# A helical minibinder against a DUF952 protein

An aspartate sat in the middle of this site, at the end of a short, otherwise largely oily helix. It belonged to our target, a DUF952 domain-containing protein from Alphaproteobacteria. Every structure and outcome here came from computer prediction, and none was tested in the laboratory.

The target: MTMIYKICPAQIWQQAETTGFFDGAGIDLADGYIHFSSADQVAETAHLHFAGQDDLVLVEVDAVAINIVWEESRGGQLFPHLFDRLPLSAVVSVWPLGLTTDGTHQLPPHLLTV

The starting binder, three helices in 75 residues: NAQRAFLRRRFLRLGGNEELFEEYYELQQESREERRRARRRRRARGDEEGEEEEDYYYRMRFLRATARLIARARQ

Modelled complex:
Amino acid sequence: MTMIYKICPAQIWQQAETTGFFDGAGIDLADGYIHFSSADQVAETAHLHFAGQDDLVLVEVDAVAINIVWEESRGGQLFPHLFDRLPLSAVVSVWPLGLTTDGTHQLPPHLLTV
Amino acid sequence: NAQRAFLRRRFLRLGGNEELFEEYYELQQESREERRRARRRRRARGDEEGEEEEDYYYRMRFLRATARLIARARQ
Repeated sequence: MTMIYKICPAQIWQQAETTGFFDGAGIDLADGYIHFSSADQVAETAHLHFAGQDDLVLVEVDAVAINIVWEESRGGQLFPHLFDRLPLSAVVSVWPLGLTTDGTHQLPPHLLTV
Repeated sequence: NAQRAFLRRRFLRLGGNEELFEEYYELQQESREERRRARRRRRARGDEEGEEEEDYYYRMRFLRATARLIARARQ
């Protein structure tokens, strides 16, 4: 079982909960696919692209349940991409992604040991 | 393929039509290819400065080209 992660504005995620599908947010819409991070990529994604933003959720997805394509991106690393809408049936967990007092995001503990 | 189906649904939601979909698909593929080539050039130079600005440039070119296609679809 391989877990992949999406950071997303809570409002957009709430819309997905009403329809049963997440169709992407932010740059996903321009690029034509949904961007995810692996467990060891989440912290850098939060730092580089979401710094200081509140009202976010962290979505944990079972990559085996969907048709993930791993493609080279930031720093030459492979990142998981989905060229489809994300069915909520593939979602394992959703956490509020809160800010700490120093302005960094409070990730779930299992992502801190990676 | 799943990518074409996803892009077709997206183009139609934006106000596009089936007749113009192939042009939209080609624009999307070209934008991805240009961004991949730009990343390779930066890595070859050992220079990561400007990566976000360069990605933004290609994304905006794609979005402007898409807006022109949508305008044509409305007639």

That aspartate, the target's D31, formed salt bridges with R35 on binder helix 2 and R59 on helix 3. Helix 3 also covered the target's I27 and A30, while helix 1 lay along its L29, G32, F83 and D84. Each trial mutated the working design, the best binder so far, and was compared with it. Mutated positions always refer to the binder.

## Around the target's D31 and F83

Trial 1 combined L to Y at position 7, E to K at position 52 and R to W at position 59. The complex was predicted to hold together less tightly than the working design's, and its arrangement was uncertain. Binder L7 had rested on the target's G32, and E52 had grazed its L48 and H49. Tryptophan could not replace R59's salt bridge to the target's D31, a plausible but unisolated cost.

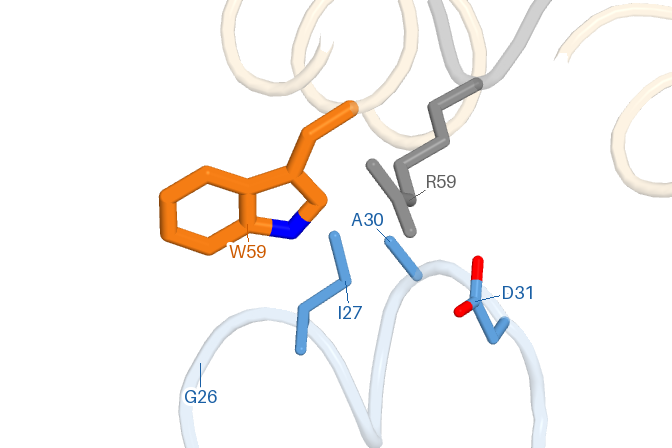
R59W near target I27, A30 and D31, with the old side chain gray, the new one orange and target residues blue. These views use one predicted model apiece and draw its polar contacts as dashes; the discussion ignores those that don't recur across predictions.

Trial 2 looked at Q to V at position 3, R to K at position 13 and F to L at position 62. The predicted call was reduced binding, with no dependable pose. All three side chains shrank where they had met the target: Q3 at F83, R13 faintly at D23, and F62 at A30.

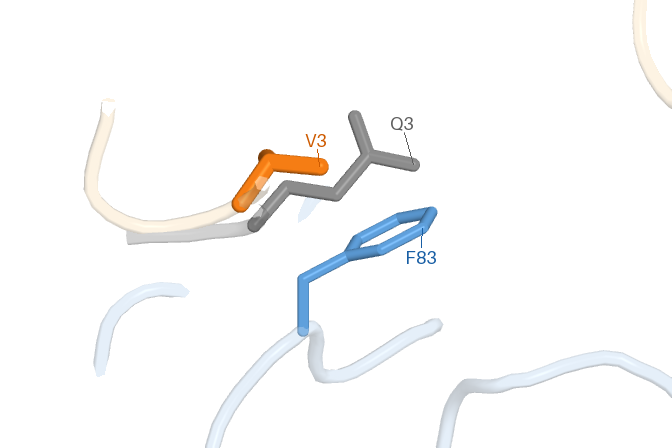
Q3V beside target F83.

Trial 3 tried Q to V at position 3 with Q to L at position 28 and R to S at position 39. The modelled grip loosened, and the binder's placement was unclear. Its Q28 had skimmed the target's A30 to G32, and R39 had leaned on target S73. Valine 3 featured in both this loss and the previous one, but never alone.

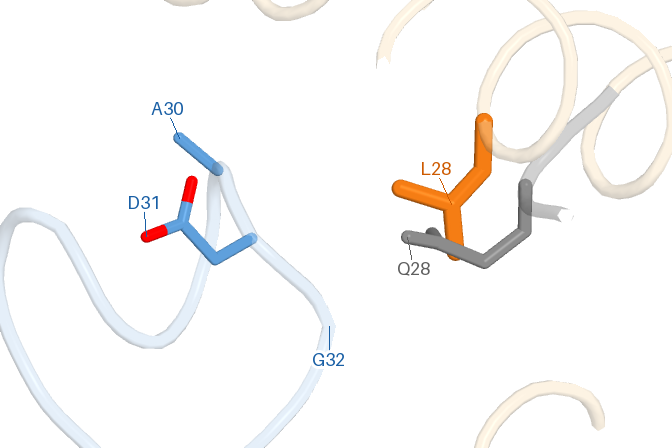
Q28L near target A30, D31 and G32.

Trial 4 changed R to W at position 32, in helix 2. This variant was predicted to be about as good a binder as the working design. Arginine's salt bridge to target E71 gave way to a hydrogen bond with the target's D31 backbone and packing on its G32, Y33 and F83. Helix 1 lost some contacts and gained others, so the exchange apparently evened out. It was not kept.

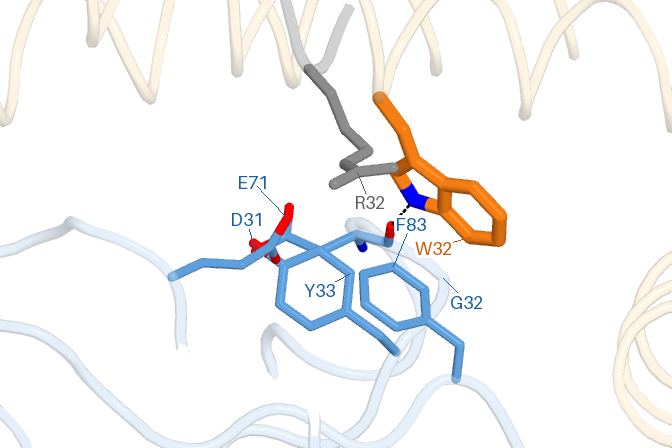
R32W among target D31, G32, Y33, E71 and F83.

Trial 5 changed R to Y at position 13. This binder was expected to engage the target about as tightly as the working design. Arginine had only brushed the target's D23, and tyrosine found no lasting partner, so little seemed at stake. Arginine stayed.

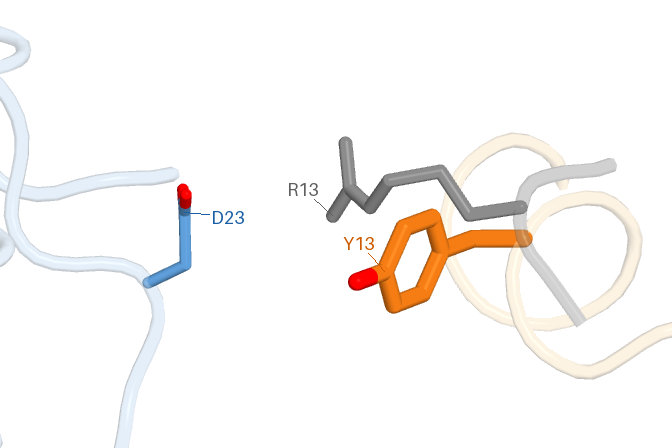
R13Y near target D23.

## Helix 3 facing the target's H49 and A30

Trial 6 changed E to Y at position 52. With tyrosine in place, predicted binding rose. Glutamate had hardly reached the target's L48 and H49, and tyrosine made no consistent contact, so the gain had no direct explanation. Elsewhere, binder F6 picked up target R85, and binder Q28 settled against target G32. This became the working design.

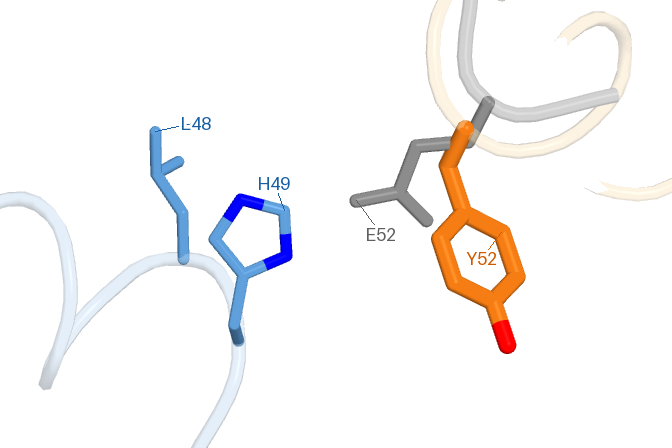
E52Y near target L48 and H49.

Trial 7 changed L to F at position 63. The complex was predicted to be less tight than the working design's. Leucine had packed against the target's A30, but with the larger ring no reliable pose emerged, leaving the cause unclear.

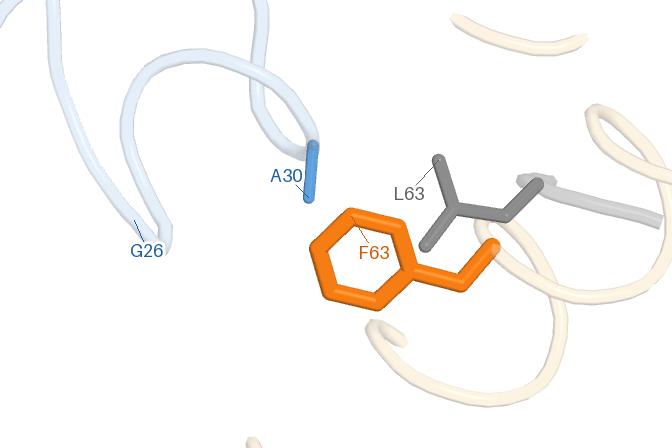
L63F near target G26 and A30.

## Helix 1 between the target's L29 and R85

Trial 8 looked at F to L at position 6, R to M at position 10 and L to F at position 63. The predicted call was greatly enhanced binding. Binder position 6 kept the target's D84 and R85 but traded G32 for D23. At position 10, arginine had packed on target L29 and hydrogen-bonded to its backbone, whereas flexible, uncharged methionine spread over the target's D28, L29, G32 and Y33.

Binder F63 reached target L29 as well as A30, and binder Q3 gained a hydrogen bond to the target's G32 backbone. All three mutations were carried forward, including one that had lost on its own.

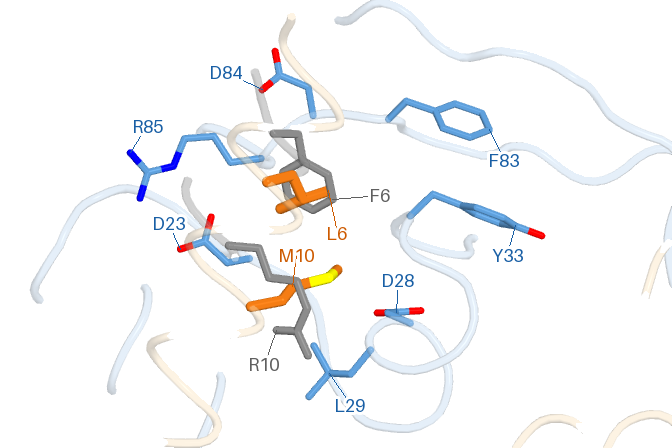
F6L and R10M among target D23, D28, L29, Y33, D84 and R85.

Trial 9 reversed one of them, L to F at position 6. The predicted grip loosened sharply. Phenylalanine touched more of the target, adding G32, Y33 and I34 while leaving R85. Yet the binder's Q3 and R13 lost their hydrogen bonds to the target backbone at G32 and G24. The ring probably kept helix 1 from seating as well.

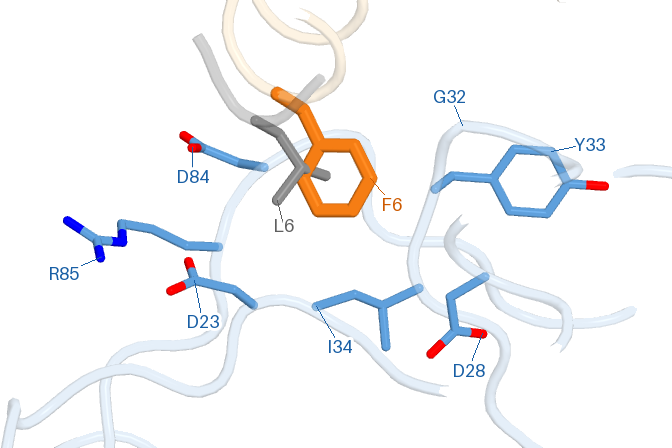
L6F among target D23, G32, Y33, I34, D84 and R85.

## The rim at the target's I27, H49 and F83

Trial 10 changed Y to Q at position 56, in helix 3. The variant was predicted to be a better binder than the working design, and replaced it. Tyrosine had made no sustained contact, and the slimmer, polar glutamine merely grazed the target's I27. The contacts did not explain the improvement.

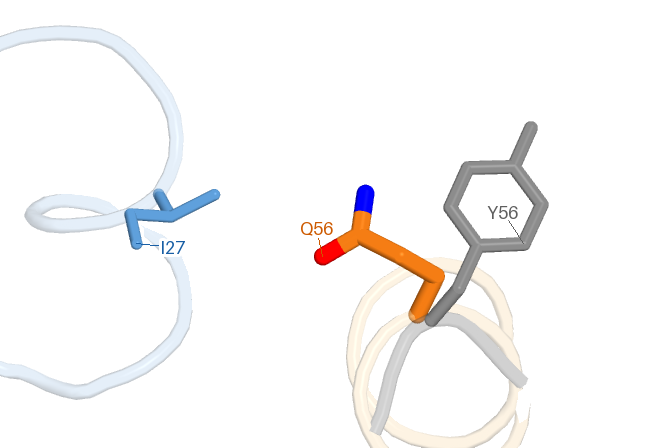
Y56Q near target I27.

Trial 11 reverted Y to E at position 52. This binder was expected to engage the target less tightly than the working design. Tyrosine by now packed on the target's H49, but so did glutamate, while binder M10 lost target Y33. Together with trial 6, this suggested that a neutral ring suited the spot better than an acid.

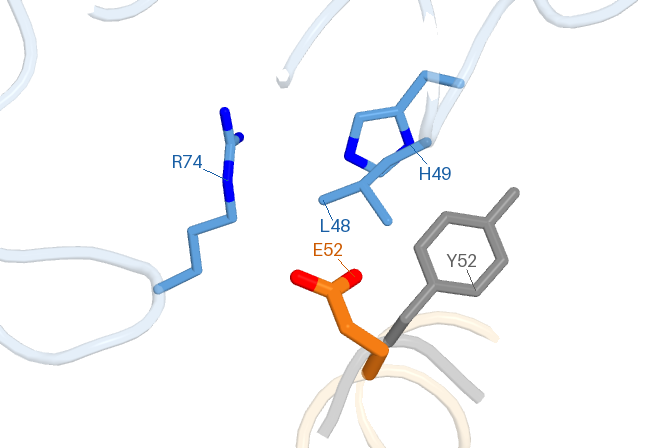
Y52E near target L48, H49 and R74.

Trial 12 changed Q to H at position 3. With histidine in place, predicted binding stayed about level. Both residues hydrogen-bonded to the target's G32 backbone, packed on its F83 and paired with F83 backbone to backbone. Histidine, also able to donate a hydrogen bond, seemed to do the same job. Glutamine remained.

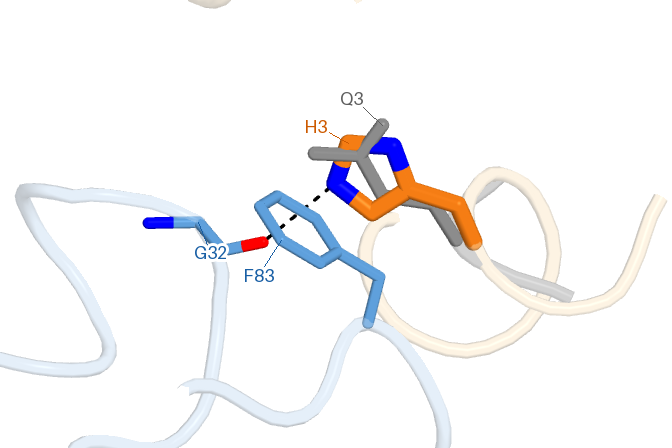
Q3H beside target G32 and F83.

## Both sides of the target's short helix

Trial 13 combined R to Y at position 9, M to K at position 10 and Y to D at position 52. The complex was predicted to be far less tight than the working design's, with no trustworthy pose. Binder R9 had lain against the target's D23 and R85, despite sharing the latter's charge. Lysine put a charge where methionine had covered target L29 and Y33, and aspartate returned an acid to position 52. Any of the three could have contributed.

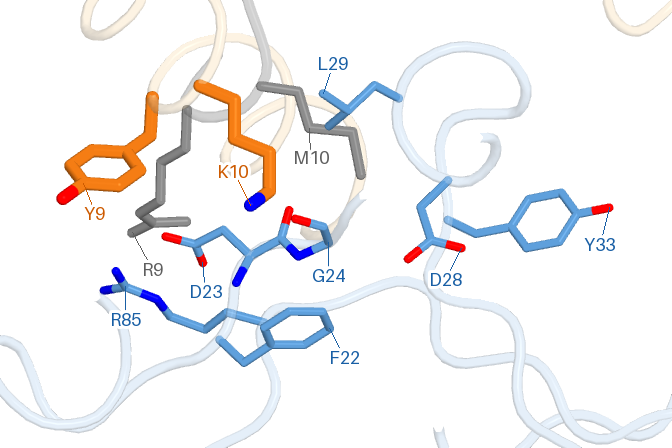
M10K and R9Y, laid onto the earlier design's pose, near target D23, D28, L29, Y33 and R85.

Trial 14 looked at R to Q at position 35, R to K at position 59 and F to M at position 62. The predicted call was reduced binding. Both salt bridges to the target's D31 vanished: glutamine lost touch, and lysine, though still positive, only brushed target D31 and S73. Methionine kept phenylalanine's contact with target A30. That pointed toward the arginines, without isolating either.

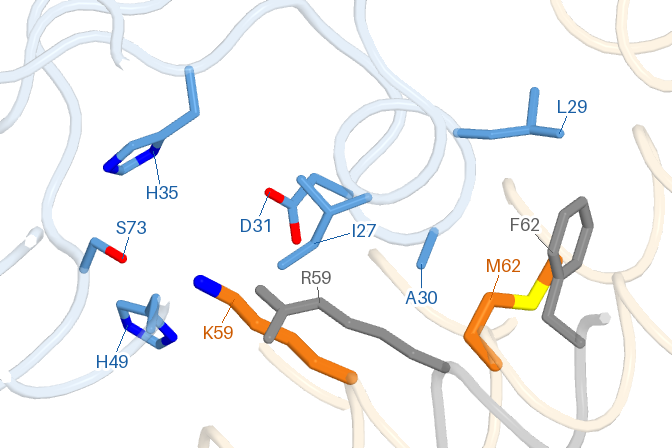
R59K and F62M near target I27, A30, D31 and S73.

Trial 15 changed F to W at position 62. The modelled grip loosened. Phenylalanine had rested on the target's A30, whereas tryptophan held no stable contact. The larger double ring perhaps could not settle against that small methyl group.

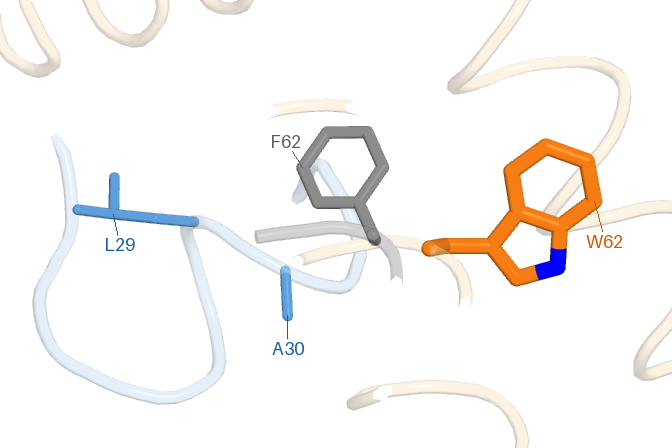
F62W near target L29 and A30.

Trial 16 combined R to K at position 9, R to Y at position 43 and R to L at position 59. The variant was predicted to be a much worse binder than the working design. It adopted a different pose, in which none of the new residues steadily touched the target. Binder R9 had packed on target D23 and R85, and R43 had only skimmed target E72. Leucine could not reproduce R59's salt bridge to target D31, a likely but unproven contributor.

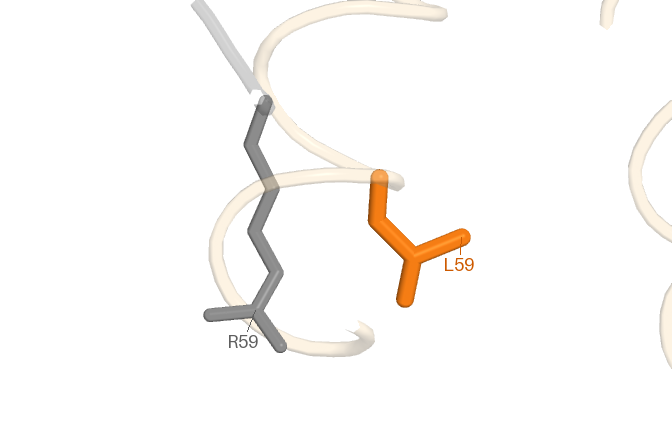
R59L with the old binder laid onto the new pose, where no target residue is close enough to be drawn.

## Helix 1 against the target's loops

Trial 17 again changed L to F at position 6, now with binder Q56 present. This binder was expected to engage the target far less tightly than the working design. The ring added the target's G32, Y33 and F83 to leucine's partners, but binder Q3 again lost its hydrogen bond to G32, and binder M10 left target D28. As in trial 9, extra bulk seemed to disturb the neighbours.

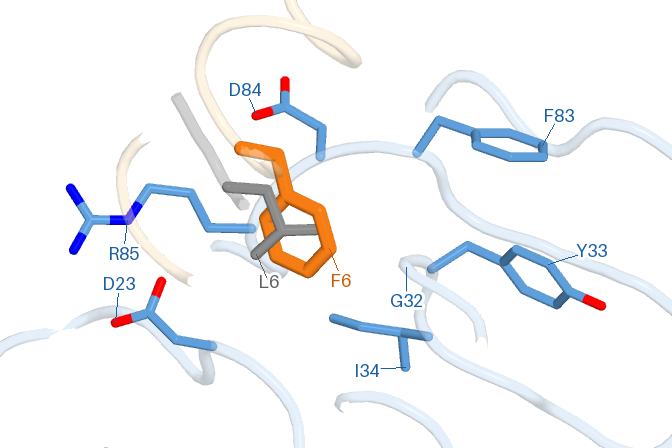
L6F among target D23, G32, Y33, F83, D84 and R85.

Trial 18 reverted M to R at position 10. With arginine in place, predicted binding fell. It hydrogen-bonded to the target's D23 and D28 backbone and kept L29, but gave up methionine's packing on D28, G32 and Y33. Here, nonpolar coverage was apparently worth more than added hydrogen bonds.

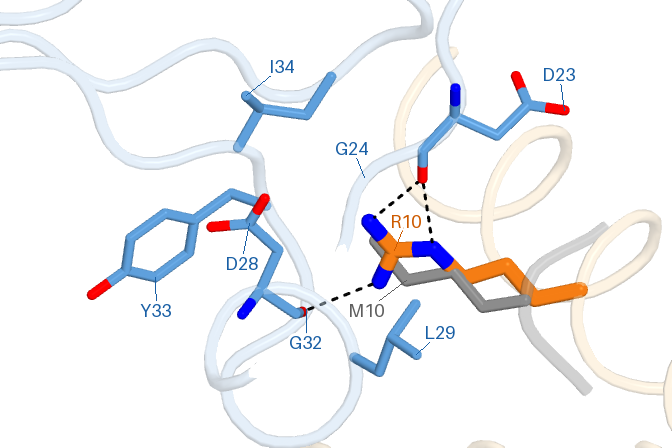
M10R among target D23, D28, L29, G32 and Y33.

## What this target wants from a binder

The best design overall came from trial 10 and carried L6, M10, Y52, Q56 and F63 as its changes. Its interface was modelled confidently, and it was predicted to bind far better than the start.

Its sequence: NAQRALLRRMFLRLGGNEELFEEYYELQQESREERRRARRRRRARGDEEGEYEEDQYYRMRFFRATARLIARARQ

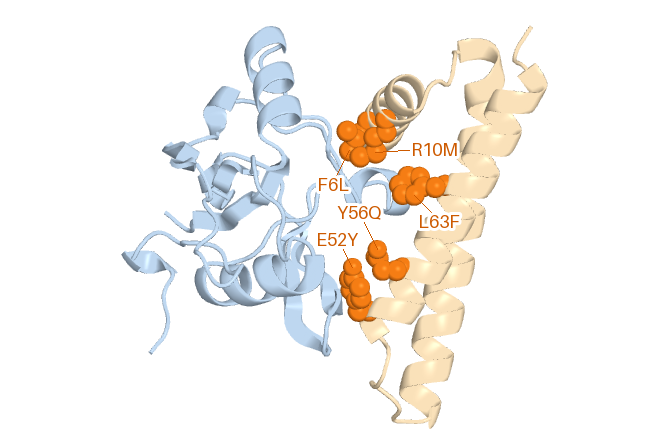
The final complex, target pale blue and binder pale orange, with side chains that differ from the start as orange spheres.

On binder helix 1, the predictions favored leucine at position 6, against the target's D23, D84 and R85, and methionine at position 10, across its L29 and Y33. Position 3 accepted glutamine or histidine, each able to hydrogen-bond to the target's G32 backbone.

Around the target's D31, they favored keeping binder arginines 35 and 59, although these were only changed alongside other residues. Phenylalanines at 62 and 63 covered the target's A30, though F63 appeared in a winner only with L6 and M10. At the rim, tyrosine 52 and glutamine 56 were preferred for less obvious reasons.

The predictions argued against phenylalanine at 6, a positive charge at 10, an acid at 52 and tryptophan at 62. They favored side chains that fitted alongside their neighbours over those that simply touched more of the target.